The target is RNA 2',3'-cyclic phosphodiesterase from Bacillota bacterium, and the binder is a nanobody, with both chains numbered sequentially from their first residue as shown.

Target sequence: MMRLKMIRAFLALELPAPIQRNLRLLQEEFSFLAREIKWVEEANLHVTLHFLGSIPAGEVERVCACAAGVAREMGPFTVEIGGLGVFPPHGKTRVFWAGIGRGKEELRKLYTNLGTSLARAGFALESRPYTPHVTLGRFRQPPVAAARLQSAIKQREEATFGSFTAREIALFESILTPGGPIYRVLQQCQLGK

Starting nanobody: QVQLVEYGGGSVQAGGYLRLSCVASGSVDRIYEMGWYRQAPGKERELVASITRDGSTNYADSVKGRFTISRDNAKNTVYLQMNSLKPEDTAVYYCAANKRYAPYMLYWGQGTQVTVSS

This is the structural model for those sequences.
């Protein structure tokens, strides 16, 4: 008797290891948040395009077909990682992030075109506005040293953490473990130009 | 704190033109991206055009070839030249601005009405 295998999946850009390392060093500078924040592990740092949630494993090829079609219409582009912030900008802080400079417009186009293609294929997607970023950590509770955090963010609003050429879109599986999520690349779709 | 003030909205017949401007004031030295969004009744707000301090531009497909965004960094002012206007361009147009790395527009104007009659 066969059972339908479900996977947790998302589409994203991978970050090169040197940029992931720069962001890890940055996370260490914010160790005063350790009680309130769960850090994204260095190897898991990425730029999300679409979170698909739980989907049947057999639908991986359909998701990849959507992504490949969209990817063929865009060439490689530069992505610049820099600056810091939180979501929401006011109120109960939930996410600590590094920003995107160059490449932000291309990411928005990818997001929109992927969303259209995936919706036509019948995938349910979140309707939140897309905000290109790299999540550094997620708060379990509000930061105790909130003023210190805001000052440190302001001091780094023009800081850069590296740039790279995005050449492909990756489909990831998210595997929950007791130690935290592990992300596995299921497929890569090359940007076409 | 940044304040954005839009000028130049109004009514025009189809095929006509308008020029919008938006002046930024306050803590403007860190503004990197400025642009225009629009919202028609019953529709969601959409990007029309944006421009970075370095001059890189982005346009919605619906306005390419008809609208031109430009920027005077010394005056902290962004302009939108709107040519060959169509009734479908009728909307409230909002100026928006952002810092280099922020994932969303941080600052918004109050909006100016553009009405294009058949």
């Amino acid at each position: 008797m066969m059972r339908l295998k479900m996977i947790r999946a998302f589409l994203a850009l991978e970050l090169p290891a040197p940029i992931q390392r720069n962001l890890r060093l940055l996370q260490e500078e914010f160790s005063f948040l350790a009680r309130e924040i769960k850090w994204v592990e260095e190897a898991n740092l990425h730029v999300t395009l679409h979170f698909l949630g739980s989907i049947p494993a057999g639908e991986v090829e359909r998701v990849c077909a959507c992504a490949a079609g969209v990817a063929r219409e865009m060439g490689p582009f530069t992505v610049e990682i820099g600056g810091l912030g939180v979501f929401p900008p006011h109120g109960k802080t939930r996410v600590f992030w590094a920003g995107i400079g160059r490449g932000k417009e291309e990411l928005r186009k990818l997001y929109t075109n992927l969303g259209t293609s995936l919706a036509r294929a019948g995938f349910a997607l979140e309707s939140r506005p897309y905000t290109p970023h790299v999540t550094l950590g997620r708060f379990r509770q509000p930061p105790v040293a909130a003023a210190r955090l805001q000052s440190a963010i302001k001091q780094r609003e023009e800081a850069t953490f590296g740039s790279f050429t995005a050449r492909e879109i990756a489909l990831f599986e998210s595997i929950l473990t007791p130690g935290g999520p592990i992300y596995r690349v299921l497929q890569q779709c090359q940007l076409g130009k | 704190q940044v304040q954005l003030v839009e000028y130049g909205g109004g009514s025009v017949q189809a095929g006509g033109y308008l020029r919008l401007s938006c002046v930024a004031s306050g803590s403007v030295d860190r503004i990197y991206e400025m642009g225009w969004y629009r919202q028609a009744p019953g529709k969601e707000r959409e990007l029309v055009a944006s421009i970075t301090r370095d001059g890189s531009t982005n346009y919605a497909d619906s306005v390419k070839g008809r609208f031109t965004i430009s920027r005077d960094n010394a005056k902290n002012t962004v302009y939108l030249q709107m040519n060959s206007l169509k009734p479908e361009d009728t909307a409230v147009y909002y100026c928006a601005a952002n810092k280099r790395y922020a994932p969303y527009m941080l600052y918004w104007g109050q909006g100016t009405q553009v009405t294009v009659s058949s």

All structures and outcomes described here were computed by a model; none was measured in an experiment.

The first design carried two CDR3 mutations, N98G and Y101Q, and by the model it was far less likely to bind than the template, meaning the best design so far. The template therefore stayed as it was. Its Tyr101 hydrogen-bonded to the target's Glu80 and lay against a strand surface that included Gly82, Gly83, Ile100 and Gly101, while Asn98 made only slight contact with the target's Lys104. With the mutations, the model could not place the nanobody confidently. Glutamine is polar and has no aromatic ring, which may suit that surface poorly.

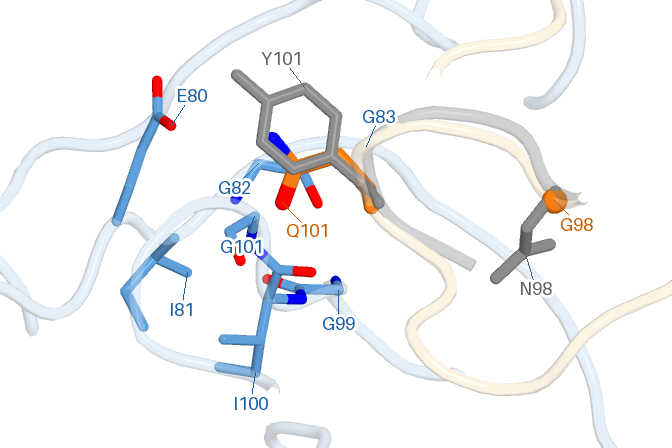
Close-up of Y101Q and N98G laid onto the earlier design's pose, with the old side chains in gray, the new ones in orange and target residues including Glu80, Gly82, Gly83, Ile100 and Gly101 in blue. Dashes in these pictures mark polar contacts in a single prediction; only those that persist from model to model count as bonds in the text.

Next came E33N in CDR1 together with R100N, Y101K and P103M in CDR3. Predicted affinity fell far below the template's, and the template was kept. There, Arg100 formed a salt bridge with the target's Glu80, Pro103 sat against Phe87, Trp97 and Thr131, and Glu33 lay uncomfortably near Glu105, another acid. No reliable pose emerged for the mutant. One likely contributor is Asn100, which has no charge to pair with Glu80, though four mutations came together.

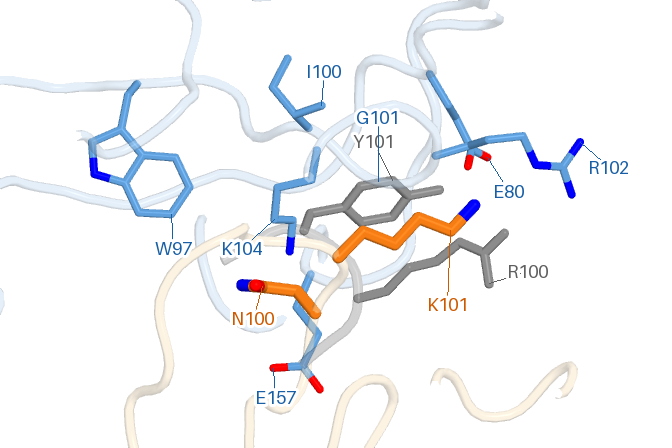
Close-up of Y101K and R100N laid onto the earlier design's pose, with target residues including Glu80, Trp97, Ile100, Gly101 and Lys104.

The following design paired N98D with K99R, neighbors in CDR3. It too was far less likely to bind, by the model, so nothing was carried forward. In the template, Lys99 formed a salt bridge with Glu157, in a loop of the target. Arginine keeps that positive charge, and Asn98 had contributed little, so the contacts do not explain why the predicted pose was lost.

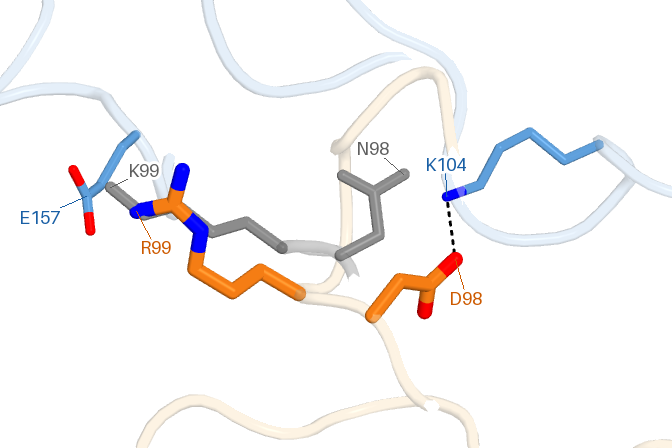
Close-up of K99R and N98D, with target residues Lys104 and Glu157.

R30V and E33Q in CDR1 were then combined with K99R and R100G in CDR3. Predicted affinity dropped far below the template's, which remained in place. Arg30 had paired with Glu157 and rested against Glu158, while Arg100 had paired with Glu80. Valine and glycine carry no charge, so the loss of two positive side chains facing acidic residues probably hurt. The model gave no dependable pose for the result.

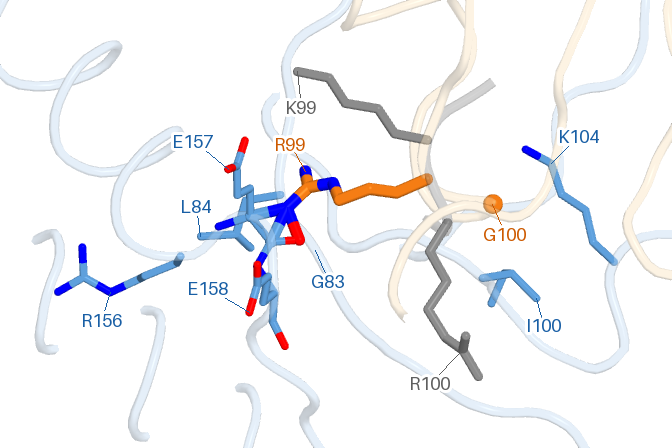
Close-up of R100G and K99R, with target residues including Lys104, Glu157 and Glu158.

The next set was T52A in CDR2 with R100V, Y101F and Y104W in CDR3. By the model, this design was far less likely to bind, and the template did not change. Thr52 had no steady contact to lose, whereas Arg100 had its salt bridge with Glu80. Valine cannot replace that charge, a plausible reason for the fall. With no confident placement, the separate effects of Phe101 and Trp104 could not be read.

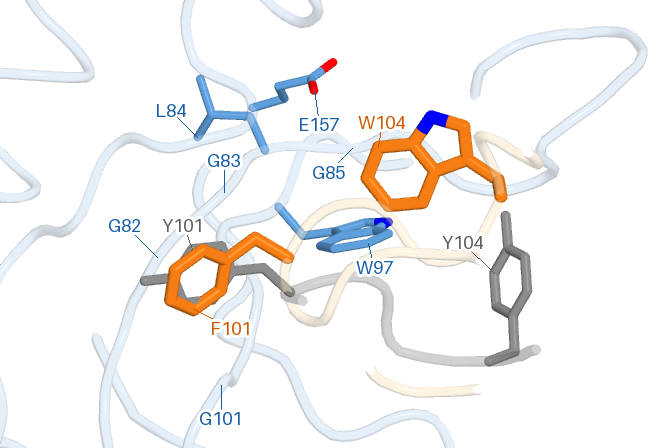
Close-up of Y101F and Y104W, with target residues including Gly82, Gly83, Trp97, Gly101 and Glu157.

T52N and Y101F were then tried as a pair. Predicted affinity was about level with the template's, so the template was retained. Asn52, like Thr52, made no steady contact. Phe101 gave up the hydrogen bond to Glu80 but still covered Gly82, Gly83, Ile100 and Gly101, and it reached Thr160 as well. The aromatic ring may therefore matter more here than the tyrosine hydroxyl.

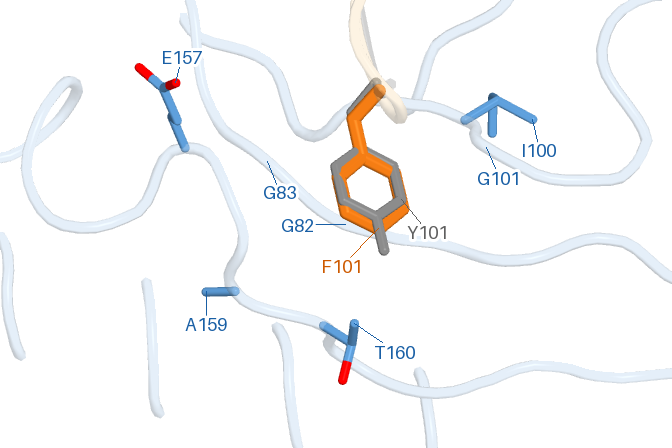
Close-up of Y101F, with target residues including Gly82, Gly83, Ile100, Gly101 and Thr160.

A broader set followed: N58K in CDR2, with Y101M, A102S and Y104T in CDR3. The model rated it far less likely to bind, and the template stood. Asn58 had rested on Glu105, Ala102 had hydrogen-bonded to Lys104 through its own backbone, and Tyr104 had lain against Phe87, Pro89 and Thr131. Methionine and threonine removed two aromatic rings from the interface, which may have contributed to the loss of a confident pose.

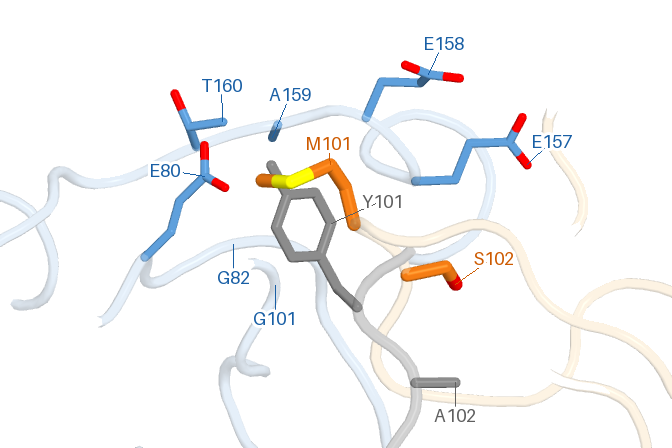
Close-up of Y101M and A102S, with target residues including Glu80, Gly82, Gly101, Glu158 and Thr160.

With N98Y and R100Q, both in CDR3, predicted affinity again fell far, and the template was left unchanged. Glutamine is close to arginine in length but uncharged, so it could not maintain the salt bridge with Glu80. That is a reasonable inference for the loss of a confident pose, although Tyr98 also put a much larger side chain where Asn98 had only grazed Lys104.

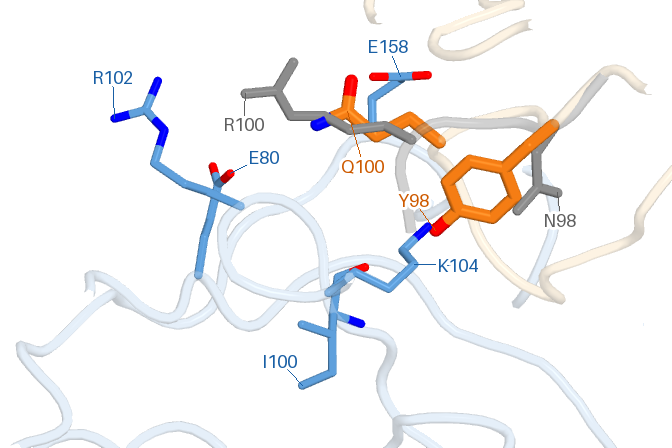
Close-up of R100Q and N98Y laid onto the earlier design's pose, with target residues including Glu80, Ile100, Arg102 and Lys104.

Four CDR3 mutations came next: K99R, Y101F, A102S and M105E. This design was less likely to bind, by the model, and the template held. Arg99 preserved the charge facing Glu157, Phe101 preserved the ring, and Met105 had made no steady contact before the change. The model nevertheless lost its confident pose, and the known contacts do not say which mutation was responsible.

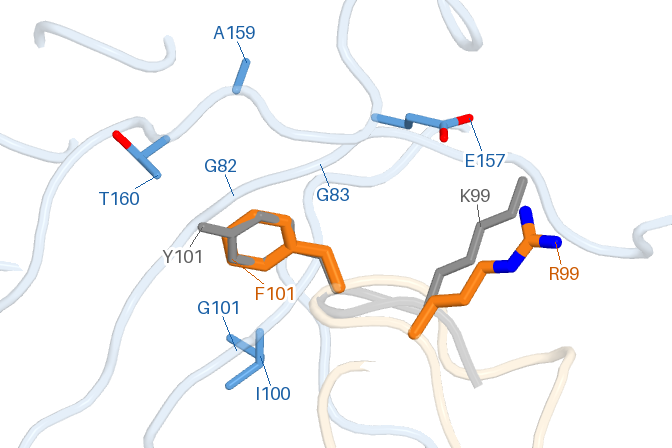
Close-up of Y101F and K99R, with target residues including Gly82, Gly83, Gly101, Glu157 and Thr160.

D29S in CDR1, T52D in CDR2, and Y101F and Y104F in CDR3 were then made together. Predicted affinity hardly moved, and the template was kept. Positions 29 and 52 touched nothing steadily before or after. Phe101 kept most of its strand contacts, but Phe104 held on only to Thr131, Pro103 came away from Phe87, and the backbone hydrogen bond from Arg100 to Lys104 disappeared. Why these losses cost so little is not clear from the contacts.

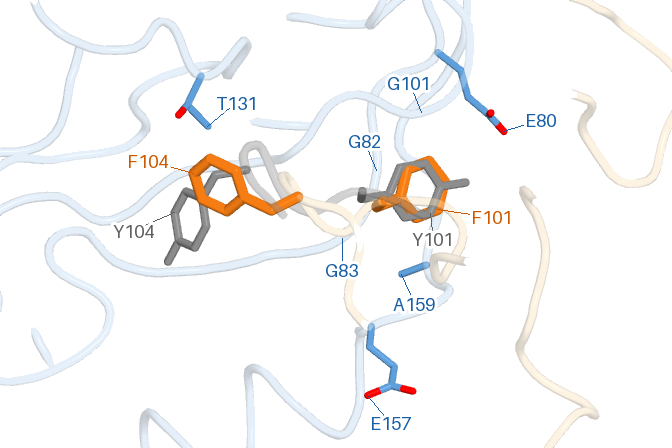
Close-up of Y101F and Y104F, with target residues including Glu80, Gly82, Gly83, Gly101 and Thr131.

The next design joined N58F in CDR2 to Y104W in CDR3. It was far more likely to bind, by the model, and became the new template. Phe58 covered Glu105 and the aliphatic parts of Arg108 and Lys109, where Asn58 had met Glu105 alone. Trp104 kept Phe87 and Pro89 and exchanged Thr131 for Trp97. Elsewhere, Glu33 now formed salt bridges with Lys104 and Arg108, and the framework residue Leu47 met Arg108. Larger aromatic surfaces probably helped, but the two mutations were not separated.

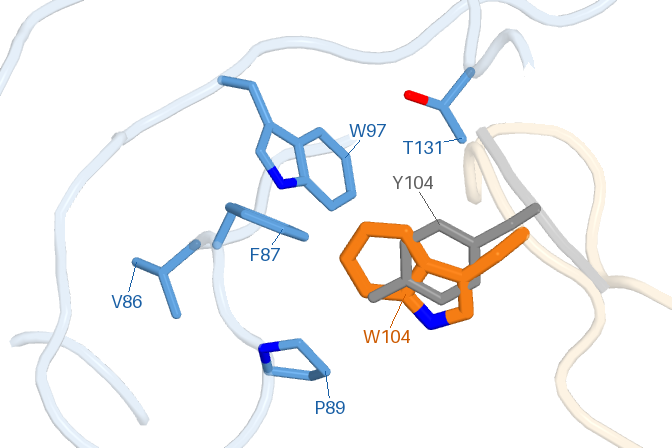
Close-up of Y104W, with target residues including Phe87, Pro89, Trp97 and Thr131.

On this new template, T52E in CDR2 was combined with Y101I in CDR3. Predicted affinity fell far, and the template was not replaced. Thr52 now rested against Glu105, and Tyr101 still hydrogen-bonded to Glu80 while covering the neighboring glycines. Isoleucine is nonpolar but lacks an aromatic ring, which may be why the strand surface was no longer held in a confident pose. The part played by Glu52 cannot be separated.

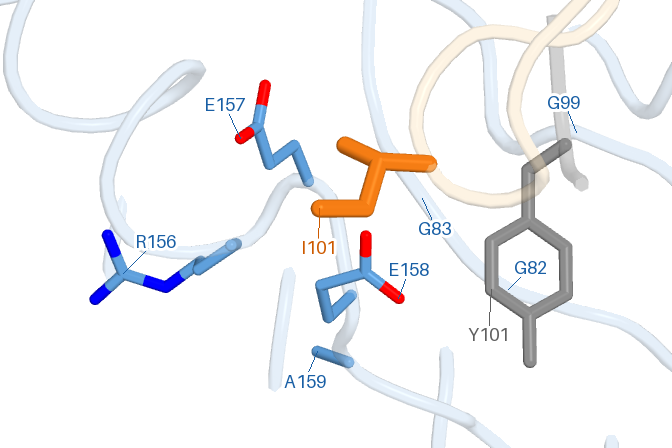
Close-up of Y101I laid onto the earlier design's pose, with target residues including Gly82, Gly83, Gly99, Glu157 and Glu158.

E33Y, R53K, Y101F and W104Y were introduced together, spanning all three CDRs. The result was less likely to bind, by the model, so the template remained. Tyr33 hydrogen-bonded to the backbone of Gly101 and Arg102, but the salt bridges of Glu33 with Lys104 and Arg108 were gone. Tyr104 made only marginal contact with Phe87 and Thr131. Ser50 and Thr52 lost touch with Glu105, although Asp61 gained a salt bridge with Lys109. Losing the negative charge at position 33 may have outweighed the gains.

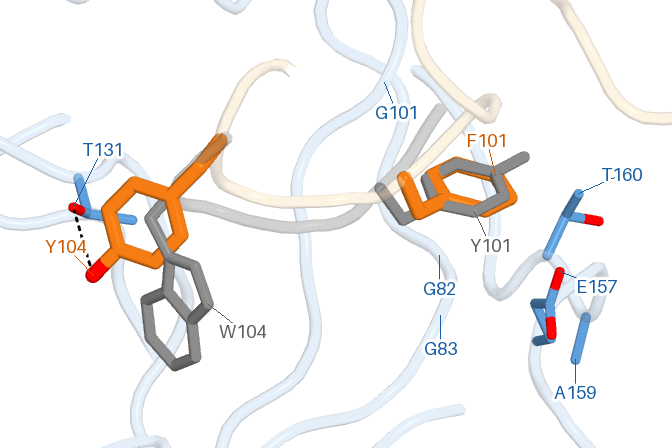
Close-up of Y101F and W104Y, with target residues including Gly82, Gly83, Gly101, Thr131 and Thr160.

D54Q in CDR2 was paired with K99H in CDR3. Predicted affinity fell far below that of the template, which was kept. Asp54 had formed a salt bridge with the target's Arg102, and Lys99 another with Glu157. Glutamine is neutral and histidine is mostly so near neutral pH, so both charge pairs were probably weakened. No confident pose was found.

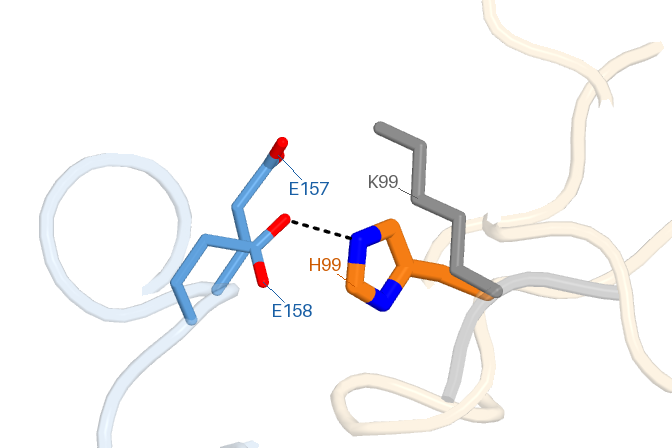
Close-up of K99H, with target residues Glu157 and Glu158.

Two CDR3 mutations, Y101F and P103L, came next. Predicted affinity rose, and this design became the template. Phe101 lost the hydrogen bond to Glu80 but kept its strand contacts and added Ile100 and Thr160. Leu103 stayed against Trp97 and Thr131 and also reached His133. Ser50 gained a hydrogen bond to Arg108, while Trp104 moved off Trp97. The larger nonpolar side chain at position 103 may have helped, though the pair was not tested apart.

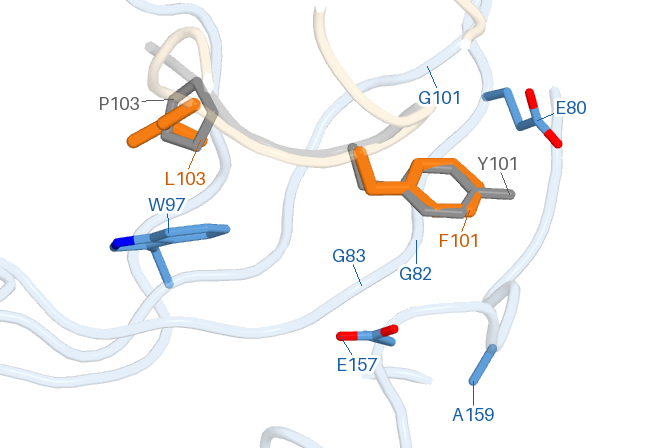
Close-up of Y101F and P103L, with target residues including Glu80, Gly82, Gly83, Trp97 and Gly101.

S50R in CDR2 and R100D in CDR3 were then combined. The model judged the design far less likely to bind, and the template stayed. Ser50 had hydrogen-bonded to Glu105 and Arg108, and Arg100 had its salt bridge with Glu80. Asp100 would set a negative charge against that glutamate, a probable source of repulsion. Once more, there was no confident pose.

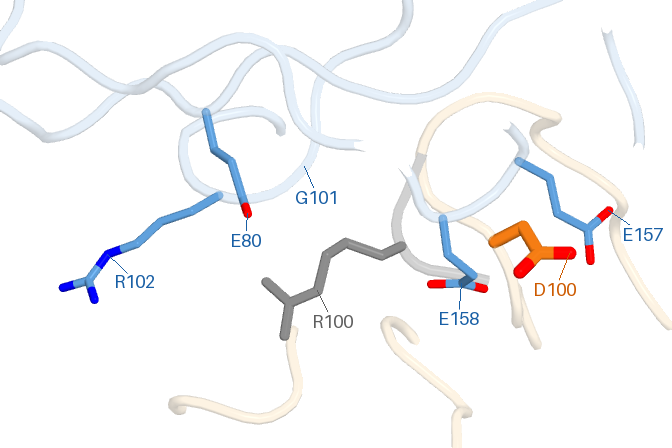
Close-up of R100D laid onto the earlier design's pose, with target residues including Glu80, Gly101, Arg102 and Glu157.

T52N and D54E in CDR2 were joined by K99R and M105P in CDR3. Predicted affinity rose again, and the design replaced the template. Asn52 formed a hydrogen bond with Glu105, where Thr52 had made only a packing contact; this extra polar interaction may have helped. Arg99 kept the salt bridge with Glu157, Glu54 touched Arg102 as lightly as Asp54 had, and Pro105 made no steady contact. Tyr32 also settled against Arg102. No single mutation can take the credit.

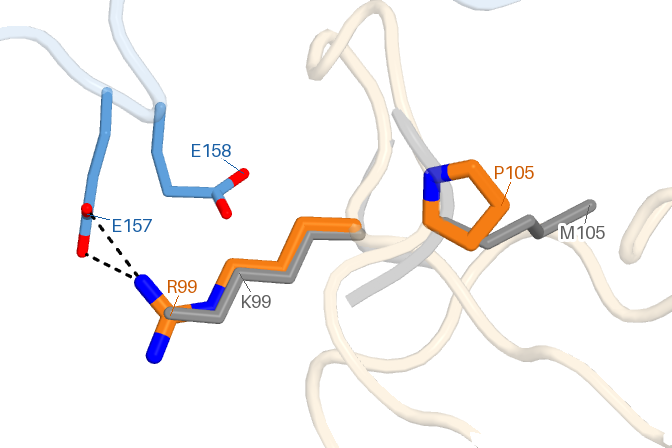
Close-up of K99R and M105P, with target residues Glu157 and Glu158.

That last design was the best of all, with a predicted affinity far above that of the starting nanobody.

Best design: QVQLVEYGGGSVQAGGYLRLSCVASGSVDRIYEMGWYRQAPGKERELVASINREGSTFYADSVKGRFTISRDNAKNTVYLQMNSLKPEDTAVYYCAANRRFALWPLYWGQGTQVTVSS

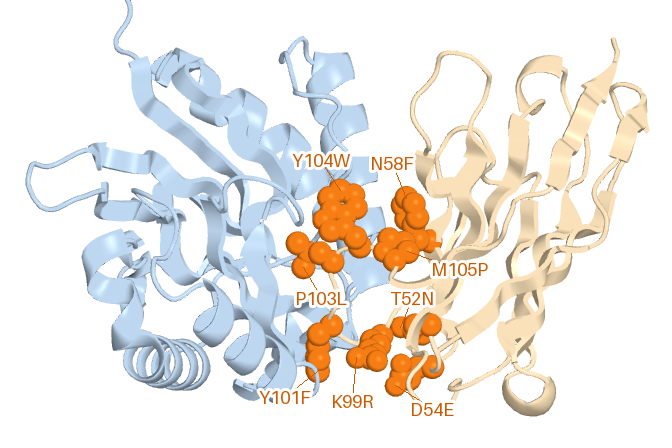
The whole final complex, with the target in pale blue, the binder in pale orange and the side chains that differ from the start shown as orange spheres.

For this target, the predictions favor a nanobody that matches charge around an aromatic center. Position 101 carries that center, against the strand glycines and Ile100. Tyrosine and phenylalanine both served there, while every design with glutamine, lysine, methionine or isoleucine fared far worse, always alongside other mutations.

Positive charge is favored at positions 30, 99 and 100, facing Glu157 and Glu158, Glu157, and Glu80 respectively. Every replacement of Arg100 accompanied a large predicted loss, so neutral or acidic residues look best avoided there. At position 99, arginine appeared in both failing and improved sets, so it seems acceptable rather than proven better than lysine.

Negative charge is favored at position 33, near Lys104 and Arg108, despite the proximity of Glu105. At position 54, an acid near Arg102 is the safer choice, though its contact was slight in the best design. Asparagine at 52 can hydrogen-bond to Glu105, but its separate value is unknown.

Larger nonpolar side chains seem to suit the edges: phenylalanine at 58 over Glu105, Arg108 and Lys109, leucine at 103 against Trp97, Thr131 and His133, and tryptophan at 104 near Phe87 and Thr131. Each arrived in company, so these remain preferences of the model, not isolated effects.